Changing a nanobody's side chains against an ArsR family regulator

The target is a DNA-binding transcriptional regulator of the ArsR family, from Alphaproteobacteria.

Target sequence: MTQDDLLKLQDKARNASTLLKAMSNEYRLLILCQLLGQERSVGELERVVGLSQSALSQHLARLRRDDLVRTRRVAQTIFYSLKGEEVASVLGTLYDIYCAPAASDAQDGTRDGTQDGTQDGTQDGTAPGARLEAGASVA

Starting nanobody, numbered sequentially along its chain: QVQLVESGGALVQPGGSLRLSCAASGFTGRESIMRWYRQAPGKEREWVAGMLSRGNYRSYEDSVKGRFTISRDDARNTVYLQMNSLKPEDTAVYYCNVESRNDYWGQGTQVTVSS

Modelled complex:
């Protein structure tokens, strides 16, 4: 392995470590799951994650610092969405493993659900048992 | 280079249906987040629907749930928005958005729902 090859491997390991450390908190993981494929306001996130405004703000600041989320201002409201394919890939995998129940998008506020696992609108062969994201929109 | 091209916008009557397409080319990443946004006259752009390129996760803004369906054809690298039971308040320019290495946007396609 050349020195240049070693330096490239170390950079990749550092980038992956940063991503995993940012995701390794239960509340930050829940926040990121609420942003799968959608955009949510801070108010929506407070309600669905169950954190105080102060605690949520600290977690969102960490996610912004580690470049895992984008923000978009609409009037006095700030919306969050996922940034980058890496976080989406890891979250998608975790979602498929833990949260892919049959009653996914029923939005019942239980486990992290997904689509109901039907063939309608899903073509990638995801296993049954998708979880439901708490997808309530407050905006 | 990465390009997103929306098509399928049209004038339809209330209660009608329309299918929007977003053809994507030039992507080198296999993982992405695909979204539809819309912007009505005089309003800010708003999120409508989203999905991951992998898995079965899909999500919708409350006012379109049960009426709109986001989907993807991987072979054609195209994202769709099937819009049923259209209402005048669905009138907007619809934008395709893909989050991958960067945040990519199409140019928009006009949907007008009017009698």
């Amino acid at each position: 392995m050349t020195q240049d090859d070693l330096l490239k491997l170390q950079d990749k390991a550092r980038n992956a470590s940063t991503l995993l450390k940012a995701m390794s908190n239960e509340y930050r993981l829940l926040i990121l799951c609420q942003l799968l494929g959608q955009e949510r306001s801070v108010g929506e996130l407070e309600r669905v994650v169950g954190l105080s405004q102060s605690a949520l703000s600290q977690h969102l600041a960490r996610l912004r610092r580690d470049d895992l989320v984008r923000t978009r201002r609409v009037a006095q409201t700030i919306f969050y969405s996922l940034k980058g394919e890496e976080v989406a890939s890891v979250l998608g995998t975790l979602y498929d493993i833990y949260c892919a129940p049959a009653a996914s998008d029923a939005q019942d506020g239980t486990r992290d659900g997904t689509q109901d696992g039907t063939q309608d609108g899903t073509q990638d062969g995801t296993a049954p048992g998708a979880r439901l994201e708490a997808g309530a929109s407050v905006a | 280079q990465v390009q997103l091209v929306e098509s399928g916008g049209a004038l339809v009557q209330p209660g009608g249906s329309l299918r929007l397409s977003c053809a994507a080319s030039g992507f080198t990443g296999r993982e992405s987040i695909m979204r539809w946004y819309r912007q009505a006259p005089g309003k800010e752009r708003e999120w409508v629907a989203g999905m991951l390129s992998r898995g079965n996760y899909r999500s919708y803004e409350d006012s379109v749930k049960g009426r709109f369906t986001i989907s993807r054809d991987d072979a054609r690298n195209t994202v769709y928005l099937q819009m049923n039971s259209l209402k005048p308040e669905d009138t907007a320019v619809y934008y395709c958005n893909v989050e991958s290495r960067n945040d990519y946007w199409g140019q928009g396609t006009q949907v007008t729902v009017s009698s």

All structures and binding effects here are model predictions, and experiments might show something different.

The first variant changes the nanobody's R to T at position 30 in CDR1 and, in CDR2, R to K at 54, G to R at 55 and Y to R at 57. Y57 hydrogen-bonds to the backbone of target L36 and packs against L36 and Y95, while the others only graze the target. Which direction does binding move?

Prediction: Hardly anywhere. In a shifted pose, R55 forms a salt bridge with target D96, while R57 keeps only the L36 packing. Gain and loss may cancel, and the starting design remains the current lead.

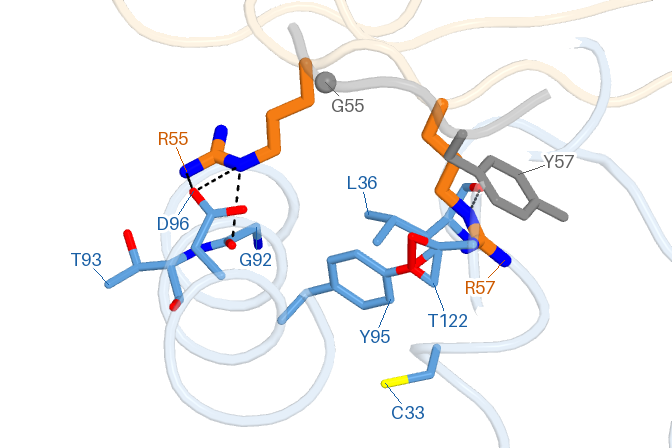
Y to R at 57 and G to R at 55 near target L36, Y95 and D96, with old side chains gray, new ones orange and target residues blue. Only one of the repeated predictions is pictured each time, with dashes for its possible hydrogen bonds; only those that persist from model to model count as bonds in the text.

Now take R to Y at position 30, G to S at 55, Y to F at 57 and R to K at 58. Only Y57 makes substantial contact. Should this be considered a gain-of-binding variant?

Prediction: No, binding is about level. S55 hydrogen-bonds to target D96, and F57 still packs on L36 and Y95, suggesting that the tyrosine hydroxyl is dispensable.

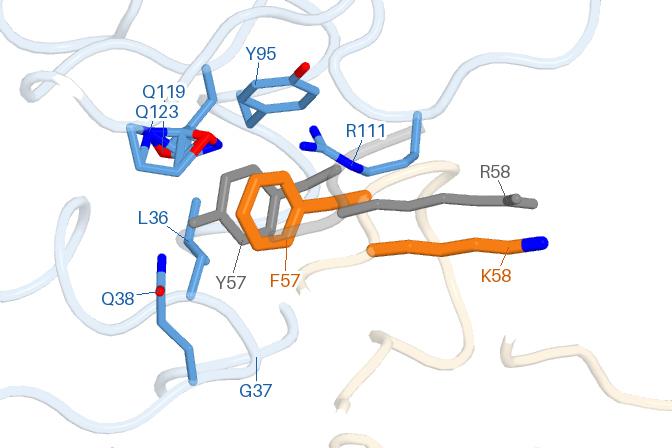
Y to F at 57 and R to K at 58 near target L36, Q38 and Y95.

Consider Y to E at position 57 with S to D at 100, where the CDR3 serine hydrogen-bonds to target E85. Does this compromise binding?

Prediction: Yes, severely, and no reliable pose emerges. One new acid would probably face greasy L36 and the other acidic E85, so either could be responsible.

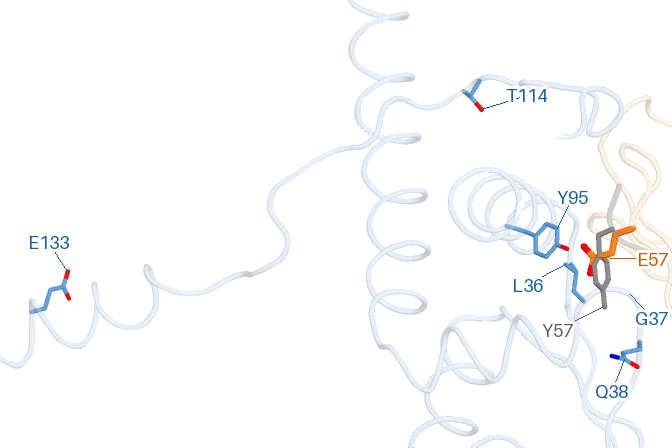
Y to E at 57 near target L36, Q38 and Y95.

The next replacements are E to T at position 31, which rests on the target's helical S89, and N to D at 56, which has no stable contact. Which way does binding go?

Prediction: It stays roughly flat. T31 packs on target A88 and hydrogen-bonds to S89, and nanobody R30 gains a salt bridge with E86. The contacts do not explain why this brings no improvement.

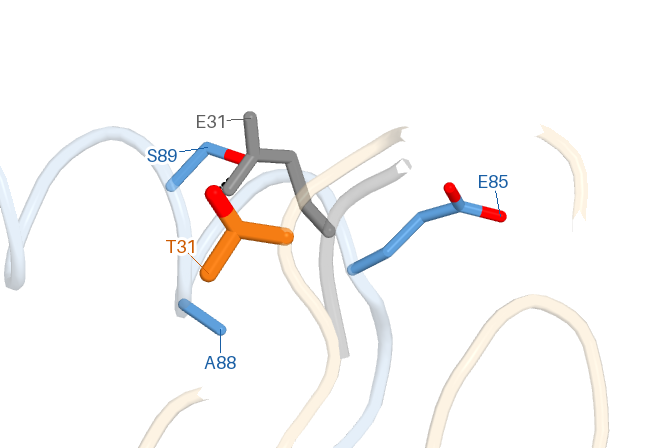
E to T at 31 near target E85, A88 and S89.

Another variant has R to F at position 35, G to T at 50, L to F at 52 and R to G at 101. R35 hydrogen-bonds to the target's L82 backbone, G50 brushes G37, L52 packs on L36, and R101 forms salt bridges with E85 and E86. Does it gain binding?

Prediction: No, it loses a great deal, and its placement is uncertain. Crowding near target L36 and G37 or the lost charge pairing could contribute.

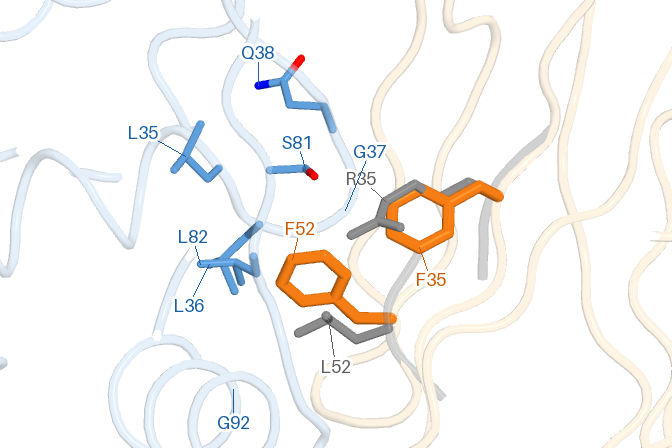
L to F at 52 and R to F at 35, overlaid on the earlier pose near target L36, G37 and L82.

Try I to H at position 33 and E to Y at 99. I33 packs on target L82 and A88. E99 forms a salt bridge with R70, lies against K83 and G84, and hydrogen-bonds to the G84 backbone. Is binding compromised?

Prediction: Yes, heavily, with no dependable pose. The pair puts a polar ring at a hydrophobic patch and removes R70's charge partner, both plausible costs.

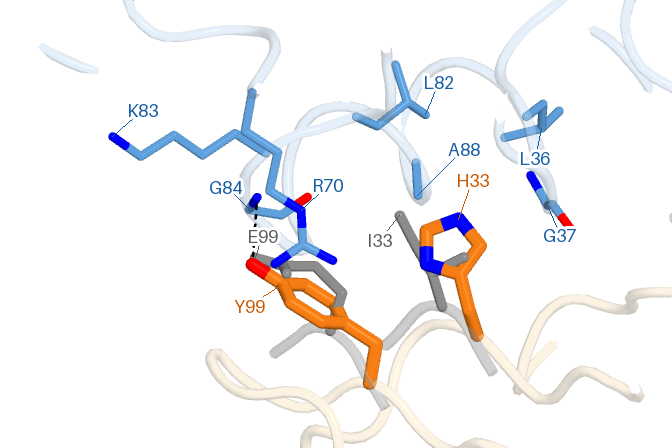
E to Y at 99 and I to H at 33 near target R70, L82 and A88.

Next come R to L at position 54, which grazes target S89 and T93, and S to R at 59, which hydrogen-bonds to the G37 backbone and packs on Q38. Where does binding move?

Prediction: Sharply downward, leaving the pose unresolved. Arginine may be too large beside this target loop, though the leucine could share the blame.

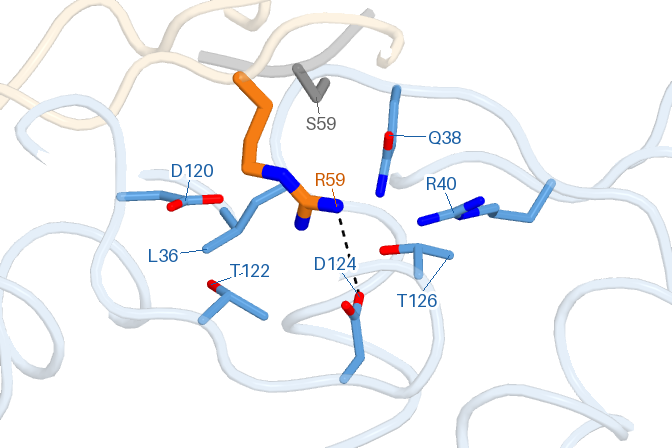
S to R at 59 near target L36, Q38 and R40.

Now pair S to A at position 59, again beside target G37 and Q38, with D to N at 103, a CDR3 residue lying on target R70. Is this a gain-of-binding variant?

Prediction: Yes, a large gain, and it becomes the current lead. A59 gives up the hydrogen bond but keeps Q38, N103 stays on R70, and E99 now also packs on R70 as the pose shifts. The smaller residue at 59 may let the surfaces settle together, or removing an acid beside E99 may help.

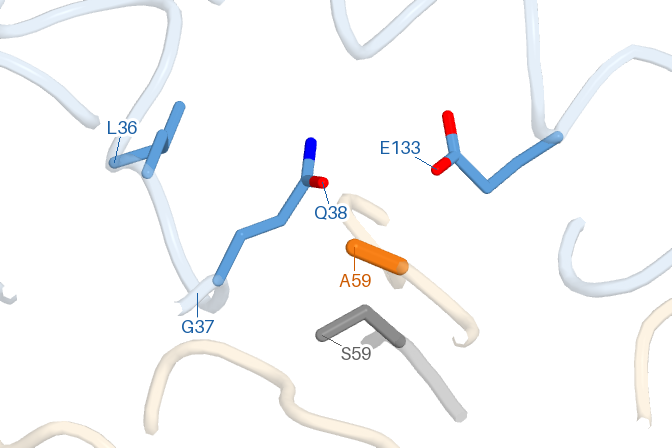
S to A at 59 near target L36, G37 and Q38.

Onto this lead go R to G at position 30, I to F at 33, E to M at 99 and S to A at 100. R30 skims target E85, I33 covers L82 and A88, E99 pairs with R70, and S100 hydrogen-bonds to E85. Does binding suffer?

Prediction: Yes, greatly, and no trustworthy pose is found. Methionine and alanine cannot make the old polar bonds, and phenylalanine may overfill the space at 33.

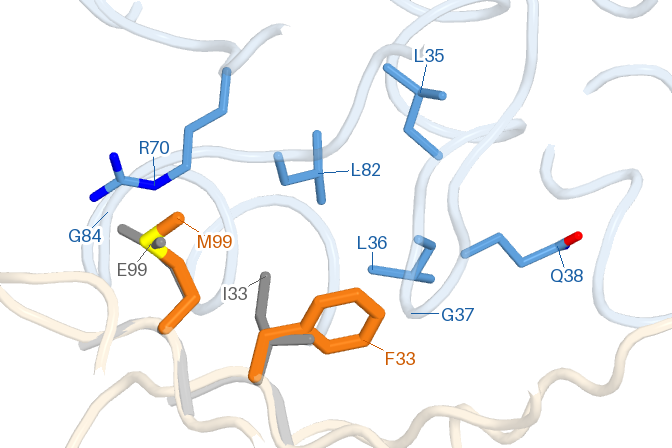
E to M at 99 and I to F at 33, overlaid on the earlier pose near target R70, L82 and G84.

Take I to Y at position 33, over target L82 and A88, with Y to H at 57. In the current lead, Y57 packs on L36 and Y95 and hydrogen-bonds to Q38 and the L36 backbone. Which direction does binding take?

Prediction: Steeply downward. Y33 adds a hydrogen bond to the A88 backbone, but H57 loses Y95 and Q38, and nanobody E99 loses packing on R70 and G84. The larger ring at 33 may push the nanobody out of position.

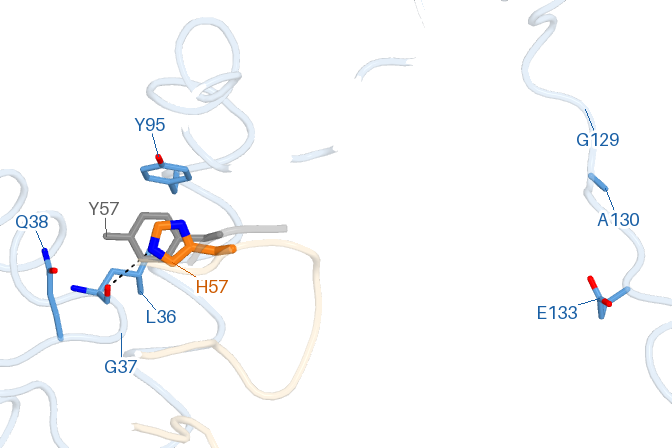
Y to H at 57 near target L36, Q38 and Y95.

Consider Y to W at position 57 and E to V at 99, the residues facing target L36 and R70 respectively. Do they count as a gain?

Prediction: No, binding falls far, with no convincing pose. Tryptophan may be too bulky, and this is another large loss in which E99's salt bridge is removed.

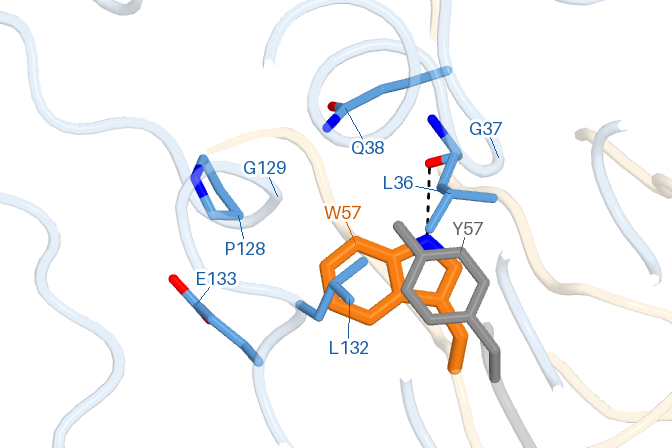
Y to W at 57 near target L36, G37 and Q38.

The next variant has R to H at position 58, A to L at 59, S to F at 100 and N to W at 103. R58 has no lasting contact, while the others meet target Q38, E85 and R70 respectively. Is binding weakened?

Prediction: Yes, drastically, and the pose is uncertain. Large hydrophobic groups probably fit poorly where small residues met polar partners.

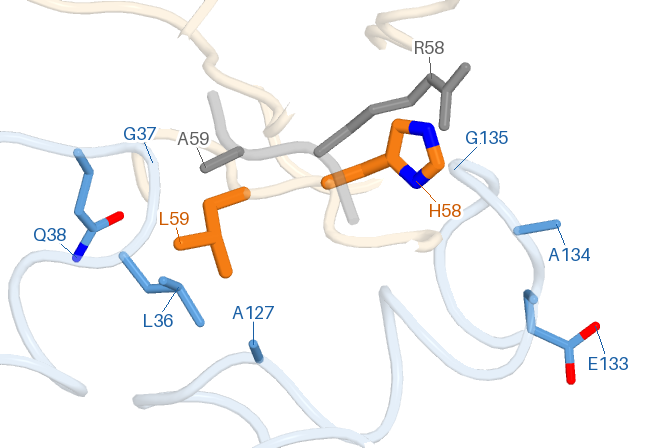
R to H at 58 and A to L at 59 near target L36, G37 and Q38.

Now try R to Y at position 35, L to M at 52, R to K at 54 and R to T at 58. R35 bonds to the target's L82 backbone and L52 touches L36, while R54 and R58 lack stable partners. How does binding move?

Prediction: Upward, making this the current lead. The pose shifts, Y35 trades the hydrogen bond for packing on G37 and Q38, M52 spans L36, G37 and A88, and K54 hydrogen-bonds to T93. Broader coverage of the target's loop and helix is a likely reason, though no single replacement can be credited.

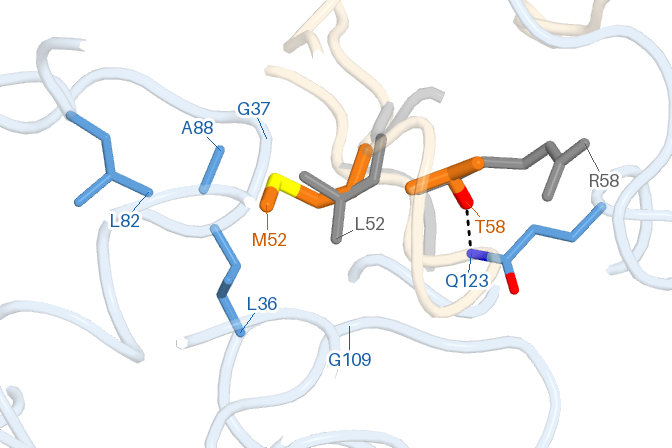
R to T at 58 and L to M at 52 near target L36, G37 and A88, with the earlier nanobody overlaid on the variant's pose.

Then come S to A at position 32, which has no regular contact, and Y to I at 57, which now only packs on target L36 and Y95. Should this be called a gain?

Prediction: Yes, binding improves, and both replacements join the current lead. I57 keeps both partners, A32 brushes target E85, and nanobody E31 gains packing on E85 in a shifted pose. A compact hydrophobic group may suit 57, but the alanine could also contribute.

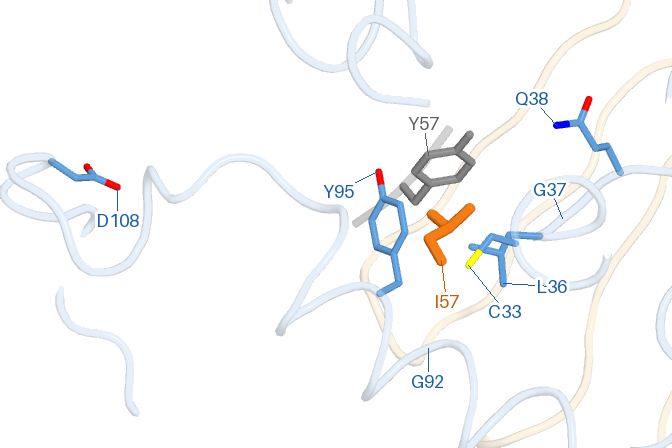
Y to I at 57 near target L36, G92 and Y95.

Consider E to H at position 31, T to P at 58, R to E at 101 and N to V at 102. E31 lies on target E85, T58 has no stable partner, and R101 and N102 just reach E85 and R70 respectively. Do these compromise binding?

Prediction: Yes, binding declines. H31 rests on target S89 instead, and E101 brings a negative charge close to E85, which probably repels it.

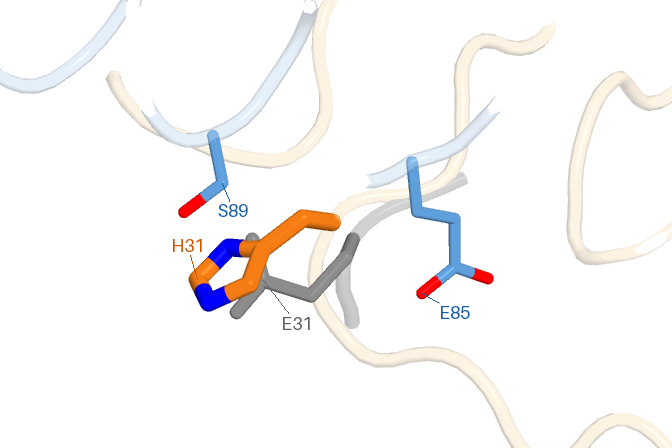
E to H at 31 near target E85 and S89.

The best design overall carries A32, Y35, M52, K54, I57, T58, A59 and N103, and is predicted to bind far better than the start.

Final sequence: QVQLVESGGALVQPGGSLRLSCAASGFTGREAIMYWYRQAPGKEREWVAGMMSKGNITAYEDSVKGRFTISRDDARNTVYLQMNSLKPEDTAVYYCNVESRNNYWGQGTQVTVSS

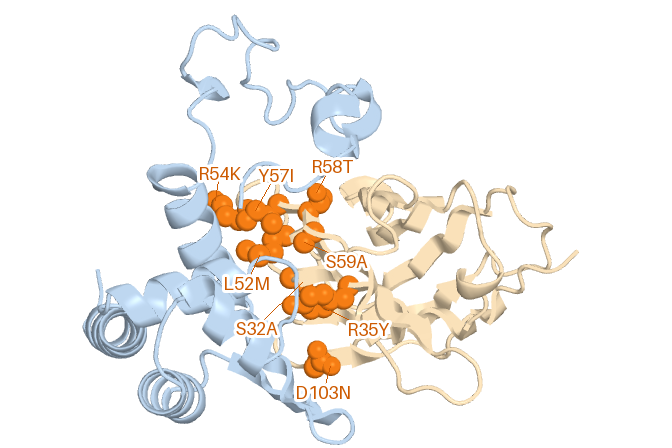
The final complex, with the target pale blue, the nanobody pale orange and side chains that differ from the start as orange spheres.

The predictions favor close packing around the target's L36 to Q38 loop and the helix from A88 to Y95. The nanobody supplies it with tyrosine at 35, isoleucine at 33 and 57, flexible methionine at 52 and small alanine at 59, while K54 lies along the helix. At target R70 they favor glutamate at 99 with neutral asparagine at 103, and facing E85 a small serine at 100. Framework residues Y37, E44, R45 and W47, never varied, complete the interface against target Q38, E39, R72 and V74.

The predictions argue against rings at 33, bulk at 59, replacing E99, and new acids at 100 or 101. Each appears only in variants that lose binding, though always alongside other replacements, so these cautions are inferences.